User: What is the target, and where is the site?

Model: It is the flagellar protein FliT from the PVC group of bacteria, possibly just one domain. The site spans two helical stretches and an adjoining loop.

User: Here is the target: MSDQEIIAVLVKERERCRQLVQLYQSLRAARDQGALPDPEVLQTANRILTQVLTHIRDLPRKPSTSLDTEDNRQEARRLLREIGDLLERAIVAERETRERATPKPAPPAGAVMNRAMRMYAGT
And the starting nanobody: EVQLVESGGGQVETGGSLRLSCQASGSISSIKLTAWFRQRPGKEREFVATISSGSGSATYGSSVKGRFTISRDNAKSTVYLQMNSLKPEDTAVYYCYAFGDYDQSWGQGTQVTVSS

The two are predicted to dock like this:
Amino acid sequence: MSDQEIIAVLVKERERCRQLVQLYQSLRAARDQGALPDPEVLQTANRILTQVLTHIRDLPRKPSTSLDTEDNRQEARRLLREIGDLLERAIVAERETRERATPKPAPPAGAVMNRAMRMYAGT
Amino acid sequence: EVQLVESGGGQVETGGSLRLSCQASGSISSIKLTAWFRQRPGKEREFVATISSGSGSATYGSSVKGRFTISRDNAKSTVYLQMNSLKPEDTAVYYCYAFGDYDQSWGQGTQVTVSS
Repeated sequence: MSDQEIIAVLVKERERCRQLVQLYQSLRAARDQGALPDPEVLQTANRILTQVLTHIRDLPRKPSTSLDTEDNRQEARRLLREIGDLLERAIVAERETRERATPKPAPPAGAVMNRAMRMYAGT
Repeated sequence: EVQLVESGGGQVETGGSLRLSCQASGSISSIKLTAWFRQRPGKEREFVATISSGSGSATYGSSVKGRFTISRDNAKSTVYLQMNSLKPEDTAVYYCYAFGDYDQSWGQGTQVTVSS
């Protein structure tokens, strides 16, 4: 495969990974509004995950070192890191669509300020 | 570089169970996810299951969901695929796959044969 072909695959799969994250985030948002997960959206997300892993697997074992120029090697490294981060987000988001949303208790009056800071600081 | 070695394949009757192992050597901390693929006779390679190295969350292909379980033992640098309620359609070569920050790796595969 040429450098152009490898980079083109990585760019396309990064877009599929963004799409995958969006699908799971939309399922989570719908679930937060009380809807059940749409089984067809879940099946589509699993199909996209399968496509991403299949297409990347068909690349050389070390795409980042298989390219002819340092500029292309750097681009491939950047793309692979982005794909990896997106895949991790997608897998976590899929698990979250299966978990029940925990309703946040209504805070007592006058206790809203610095809630995140209090929790973070561990007073 | 990560090297992957699959084991645990074999022949089993319909309804039986097998557990595949994938042992990684090298730096496991660079792995983002580990997956199983399979290639059935005359078919394209298909995704079976994946497990995230970060969260340990798992996702499955639709044809195996509910029957197969992927798991990880970090102390042994090993990922497992527990295959239950096996069917003749599960007959395939099963491949372990690892995706890392800058590279990927796969093993040579292990044959699983499910007889009637």
How are designs judged?

Model: Each is compared with the reference, the best design so far, and its substitutions carry forward only if it becomes the new reference. All structures and binding effects are computed, not measured. Numbering is sequential along each chain, not by antibody convention.

User: What does Gly54→Leu/Asp101→Ser do to target engagement?

Model: Probably much weaker engagement. In CDR2, Leu54 lies against target Glu88, which glycine only grazed, while CDR3 position 101 stays peripheral. The contacts don't explain so large a drop.

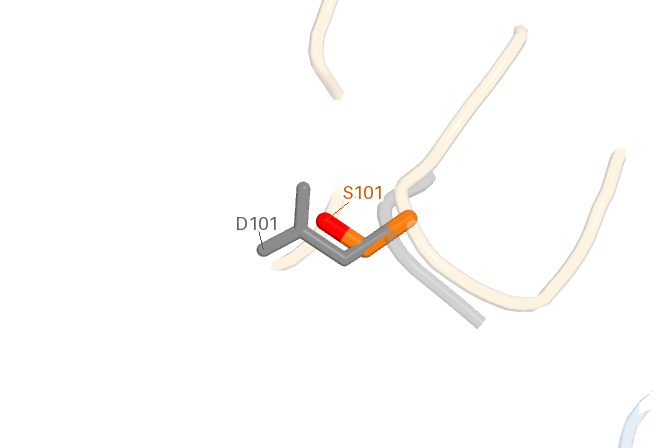
Asp101→Ser, with no target residue near enough to draw; close-ups show old side chains gray, new ones orange and target residues blue. These views use one predicted model apiece and draw its polar contacts as dashes; the text counts only contacts that most of the models share.

User: Which way does binding move with Lys32→Arg?

Model: Upward, by prediction, making this the reference. This CDR1 arginine keeps lysine's salt bridge to target Asp85, and also rests on target Gly84 and hydrogen-bonds to its backbone. Its broad guanidinium group likely serves both partners at once.

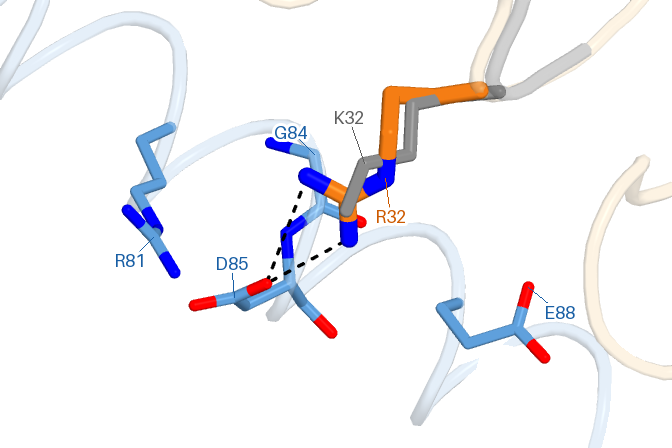
Lys32→Arg beside target Gly84 and Asp85.

User: Does Ser57→Trp/Tyr97→Gly sacrifice binding strength?

Model: Yes, heavily in the model, with no reliable pose. CDR2 Ser57 fits against target Ile91 and Val92 and hydrogen-bonds to Arg95, where tryptophan may be too bulky. Glycine also removes the CDR3 ring lying on target Arg57.

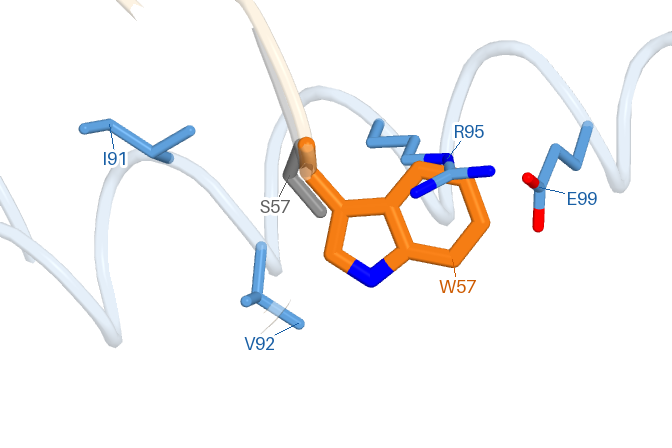
Ser57→Trp overlaid on the reference pose, near target Ile91, Val92 and Arg95.

User: Predict the consequence of Ser52→Ala/Thr59→Asn/Tyr97→Asn/Asp101→Ile.

Model: Probably far weaker engagement, and the binder's placement is uncertain. Alanine cannot make CDR2 Ser52's hydrogen bond to target Glu88. The other substitutions alter contacts with target Leu49, Arg57 and Arg81, so no single cause emerges.

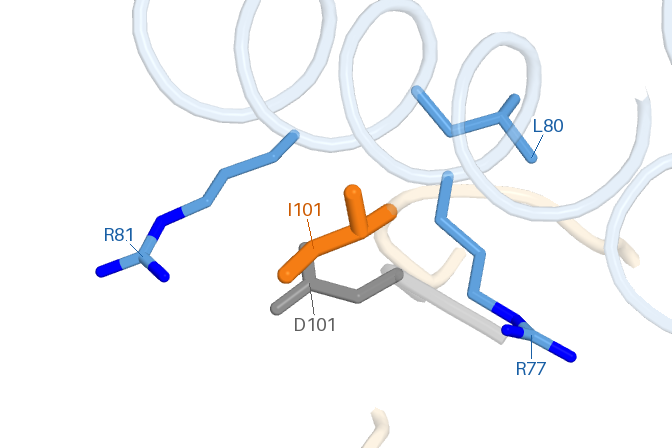
Asp101→Ile overlaid on the reference pose, near target Arg77, Leu80 and Arg81.

User: Which direction does Phe99→Tyr take binding?

Model: Downward: predicted binding deteriorates. Both CDR3 rings sit among target Ile56, Leu80, Ile83 and Gly84. Tyrosine adds a hydrogen bond to that leucine's backbone, but burying a hydroxyl in this greasy patch may cost more than the bond repays.

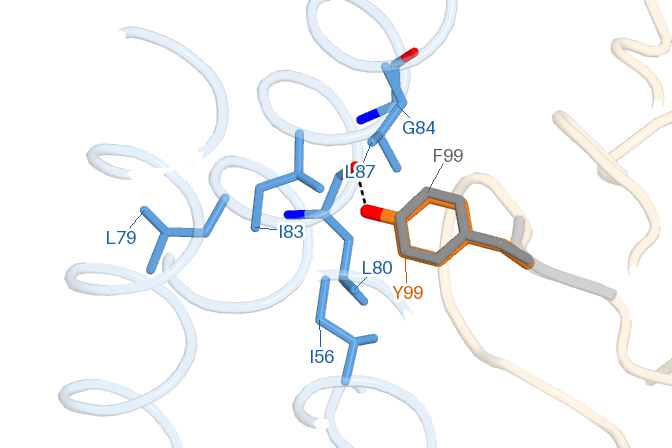
Phe99→Tyr among target Ile56, Leu80, Ile83 and Gly84.

User: Does Arg32→Ile cost strength?

Model: Yes, the predicted loss is large, and no pose is convincing. Isoleucine can neither pair with target Asp85 nor donate a side-chain hydrogen bond to Gly84, suggesting that these polar contacts anchor CDR1.

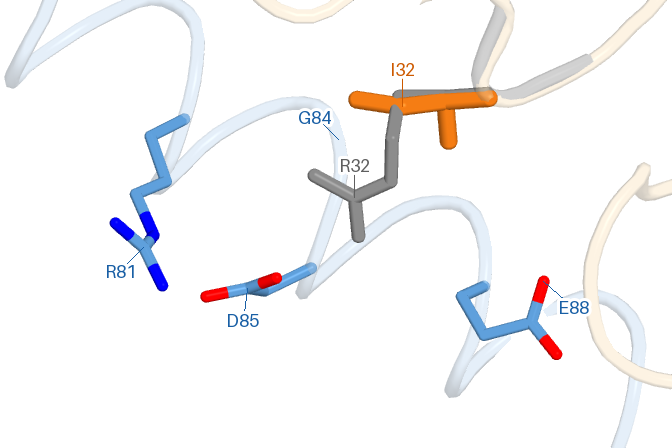
Arg32→Ile overlaid on the reference pose, near target Gly84 and Asp85.

User: What follows from Tyr97→Asp/Asp103→Trp/Gln104→Met/Ser105→Gln?

Model: Probably weaker engagement. In CDR3, Asp97 gains a salt bridge to target Arg57, but Trp103 gives up one to Lys62. Met104 still touches target Ile56, and position 105 remains marginal. The new charge pair apparently cannot offset the other changes.

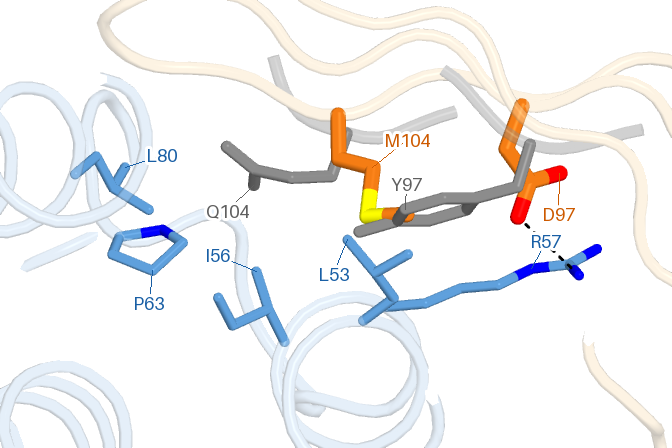
Gln104→Met and Tyr97→Asp beside target Ile56 and Arg57.

User: Where does binding go with Phe99→Arg/Asp101→Glu?

Model: Sharply downward in the prediction, without a dependable pose. Glu101 keeps the acid near target Arg81, so the likelier cause is Arg99 bringing charge into phenylalanine's hydrophobic patch.

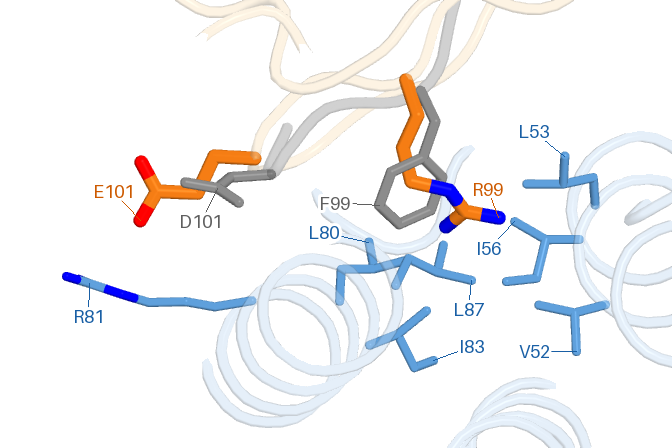
Phe99→Arg and Asp101→Glu overlaid on the reference pose, near target Ile56, Leu80 and Arg81.

User: Is strength sacrificed by Leu33→Ser/Ser52→Asn/Ser53→Ile/Asp103→Ile?

Model: Yes, a large loss is expected, and the pose is unresolved. CDR1 Leu33 covers target Leu53 and Leu87, which small, polar serine is unlikely to do. The acid facing target Lys62 also goes, and the hydrogen-bond partner of Glu88 changes. Ser53 has no lasting contact to lose.

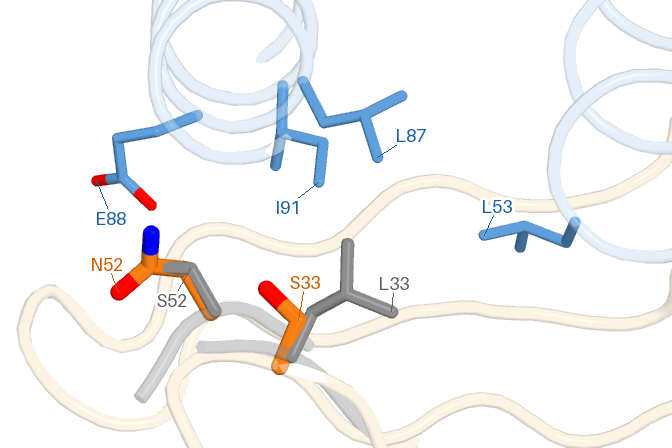
Leu33→Ser and Ser52→Asn overlaid on the reference pose, near target Leu53, Leu87 and Glu88.

User: Predict the effect of Arg32→Leu/Ser57→Glu/Phe99→Val/Asp103→Tyr.

Model: Probably much weaker engagement, with no trustworthy placement. The charges pairing with target Asp85 and Lys62 disappear, a small serine gives way to an acid, and the hydrophobic side chain at 99 shrinks. Any could contribute.

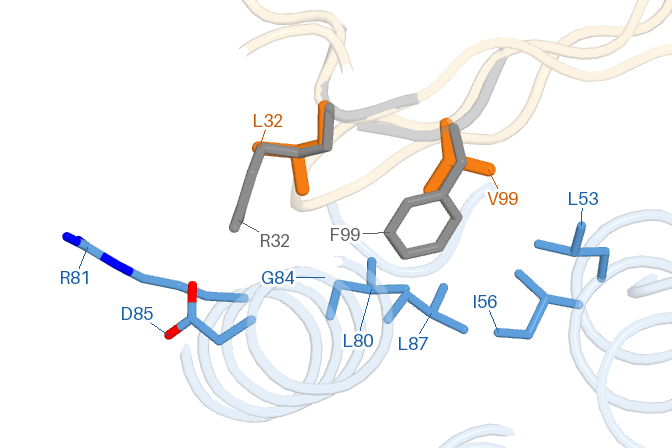
Phe99→Val and Arg32→Leu overlaid on the reference pose, near target Ile56, Leu80 and Asp85.

User: Does Ser57→Thr/Asp101→Glu move binding up or down?

Model: Neither, by prediction, so the reference stays. The longer Glu101 forms a salt bridge with target Arg81, while Thr57 loses serine's hydrogen bond to target Arg95 and its contact with Val92. These effects may cancel.

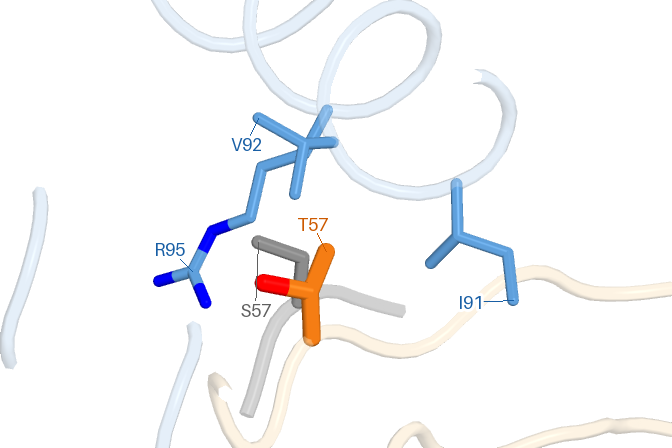
Ser57→Thr beside target Ile91, Val92 and Arg95.

User: Does Arg32→Lys/Asp103→Glu give up strength?

Model: Yes, predicted strength falls. Lysine keeps the salt bridge to target Asp85 but loses the hydrogen bond to Gly84's backbone. Glu103 touches target Lys62 without aspartate's salt bridge. Preserving charge alone seems insufficient.

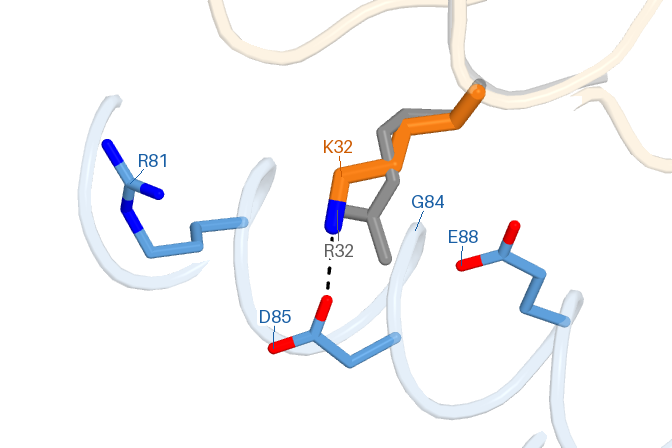
Arg32→Lys beside target Gly84 and Asp85.

User: How does Leu33→Gly/Thr59→Leu affect engagement?

Model: It probably weakens greatly, and no credible pose emerges. Glycine strips away the side chain covering target Leu53 and Leu87, a plausible cause, though the larger CDR2 residue facing target Leu49 may contribute.

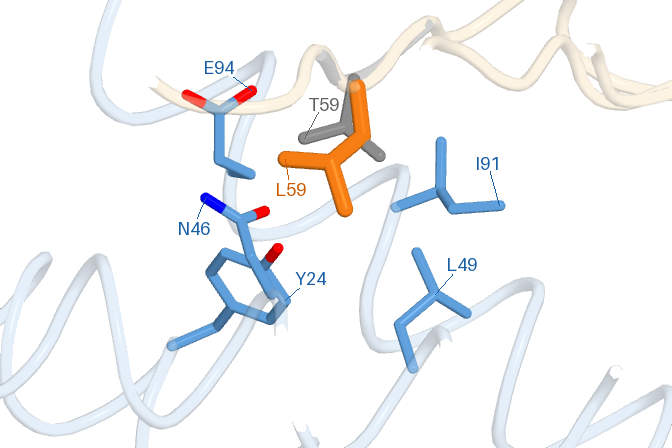
Thr59→Leu overlaid on the reference pose, near target Asn46, Leu49 and Ile91.

User: Which way does Ser52→Val/Phe99→Leu shift binding?

Model: Upward: predicted binding improves, giving a new reference. Val52 trades a hydrogen bond to target Glu88 for packing against Glu88 and Ile91. Binder Arg32 now forms a salt bridge with that glutamate, while losing its bond to target Gly84. Leu99 stays hydrophobic but only skims its patch. Neither substitution can be credited alone.

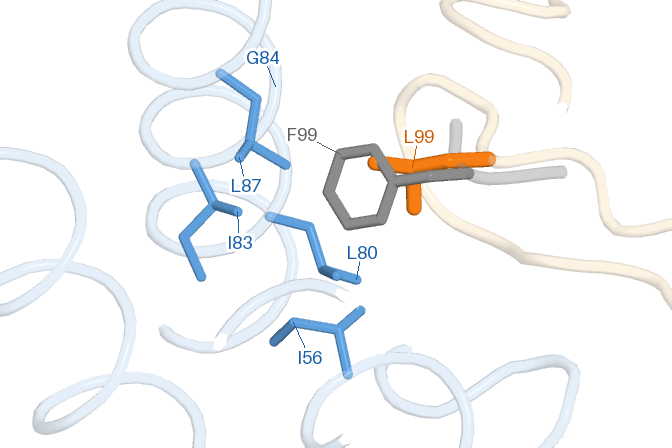
Phe99→Leu near target Ile56, Gly84 and Leu87.

User: Does Leu33→Ile/Asp103→Leu sacrifice strength?

Model: Yes, according to the model, and the pose shifts. Ile33 keeps target Leu87 but loses Leu53, perhaps because it branches nearer the backbone. Leu103 leaves target Lys62, and neighboring Gln104 loses its hold on target Ile56 and Arg57.

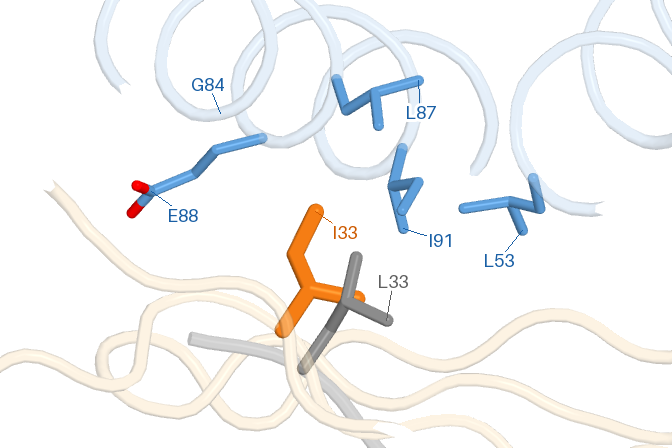
Leu33→Ile near target Leu53 and Leu87.

User: Predict the consequence of Ile28→Val/Gly54→Arg/Gly100→Leu/Asp101→Glu.

Model: Probably stronger engagement, so this becomes the reference. Glu101 forms a salt bridge with target Arg81, which aspartate only brushed. Arg54 grazes target Glu88, while CDR1 Val28 and CDR3 Leu100 make no persistent contact. Binder Arg32 gains a hydrogen bond to target Arg81's backbone, and Asp103 bonds to target Ser64. The salt bridge may help, but its contribution isn't isolated.

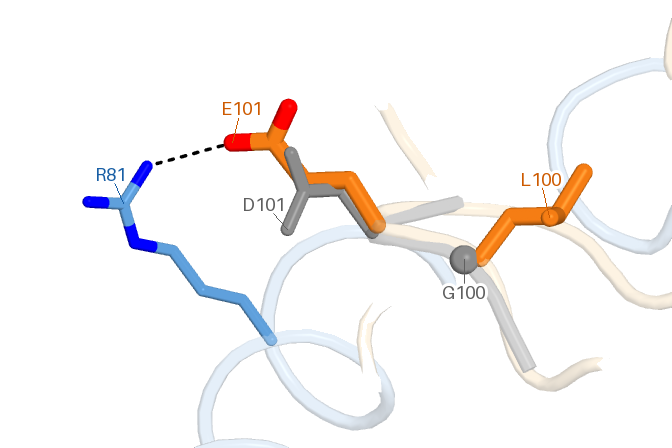
Asp101→Glu and Gly100→Leu with target Arg81.

User: Which direction does binding take with Gly56→Asn/Ala58→Ile/Tyr97→Phe/Gln104→Asn?

Model: Steeply downward, as modelled. Gln104 hydrogen-bonds to the backbone of target Ile56, Leu59 and Pro60, and asparagine loses those bonds, plausibly because it is shorter. Phe97 leaves target Arg57. CDR2 positions 56 and 58 remain peripheral, though Ser57 between them loses its bond to target Arg95.

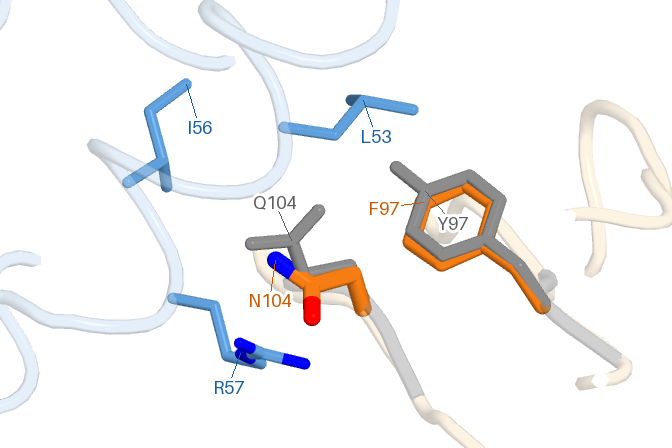
Gln104→Asn and Tyr97→Phe near target Ile56 and Arg57, with the old binder overlaid on the new pose.

User: Which design is best overall?

Model: The one carrying Ile28→Val/Lys32→Arg/Ser52→Val/Gly54→Arg/Phe99→Leu/Gly100→Leu/Asp101→Glu. It is predicted to bind far better than the start, with a confidently modelled interface.

Its sequence is: EVQLVESGGGQVETGGSLRLSCQASGSVSSIRLTAWFRQRPGKEREFVATIVSRSGSATYGSSVKGRFTISRDNAKSTVYLQMNSLKPEDTAVYYCYALLEYDQSWGQGTQVTVSS

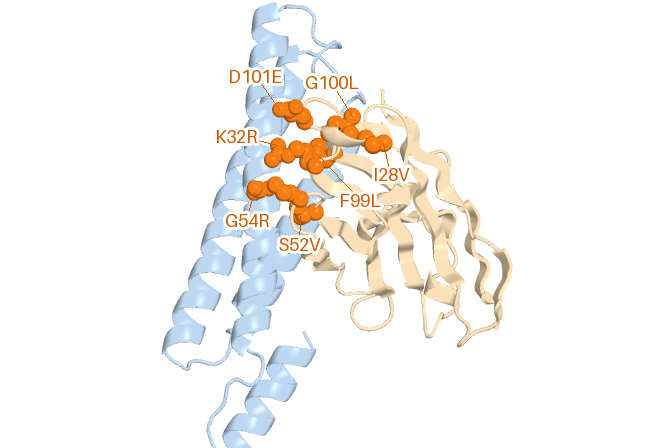
The final complex, with the target pale blue, the binder pale orange and side chains that differ from the start as orange spheres.

User: What does this target want from a binder?

Model: The predictions favor a hydrophobic center ringed by well-placed polar contacts. Binder Leu33 and framework Phe37 and Phe47 cover target Leu53, Val52 meets target Ile91, and position 99 suits leucine or phenylalanine.

Around them, the clearest preference is arginine at 32, facing target Asp85 and Glu88. The favored design also has Glu101 paired with target Arg81, small Ser57 bonded to target Arg95, and Tyr97 and framework Trp106 against target Arg57. Asp103 and Gln104 hold the target's loop through hydrogen bonds.

The predictions argue against losing the positive charge at 32 or adding polarity at 99. Designs that shrink Leu33, shorten Gln104, or replace Tyr97 or Asp103 also fare worse, although those substitutions appear only in combinations.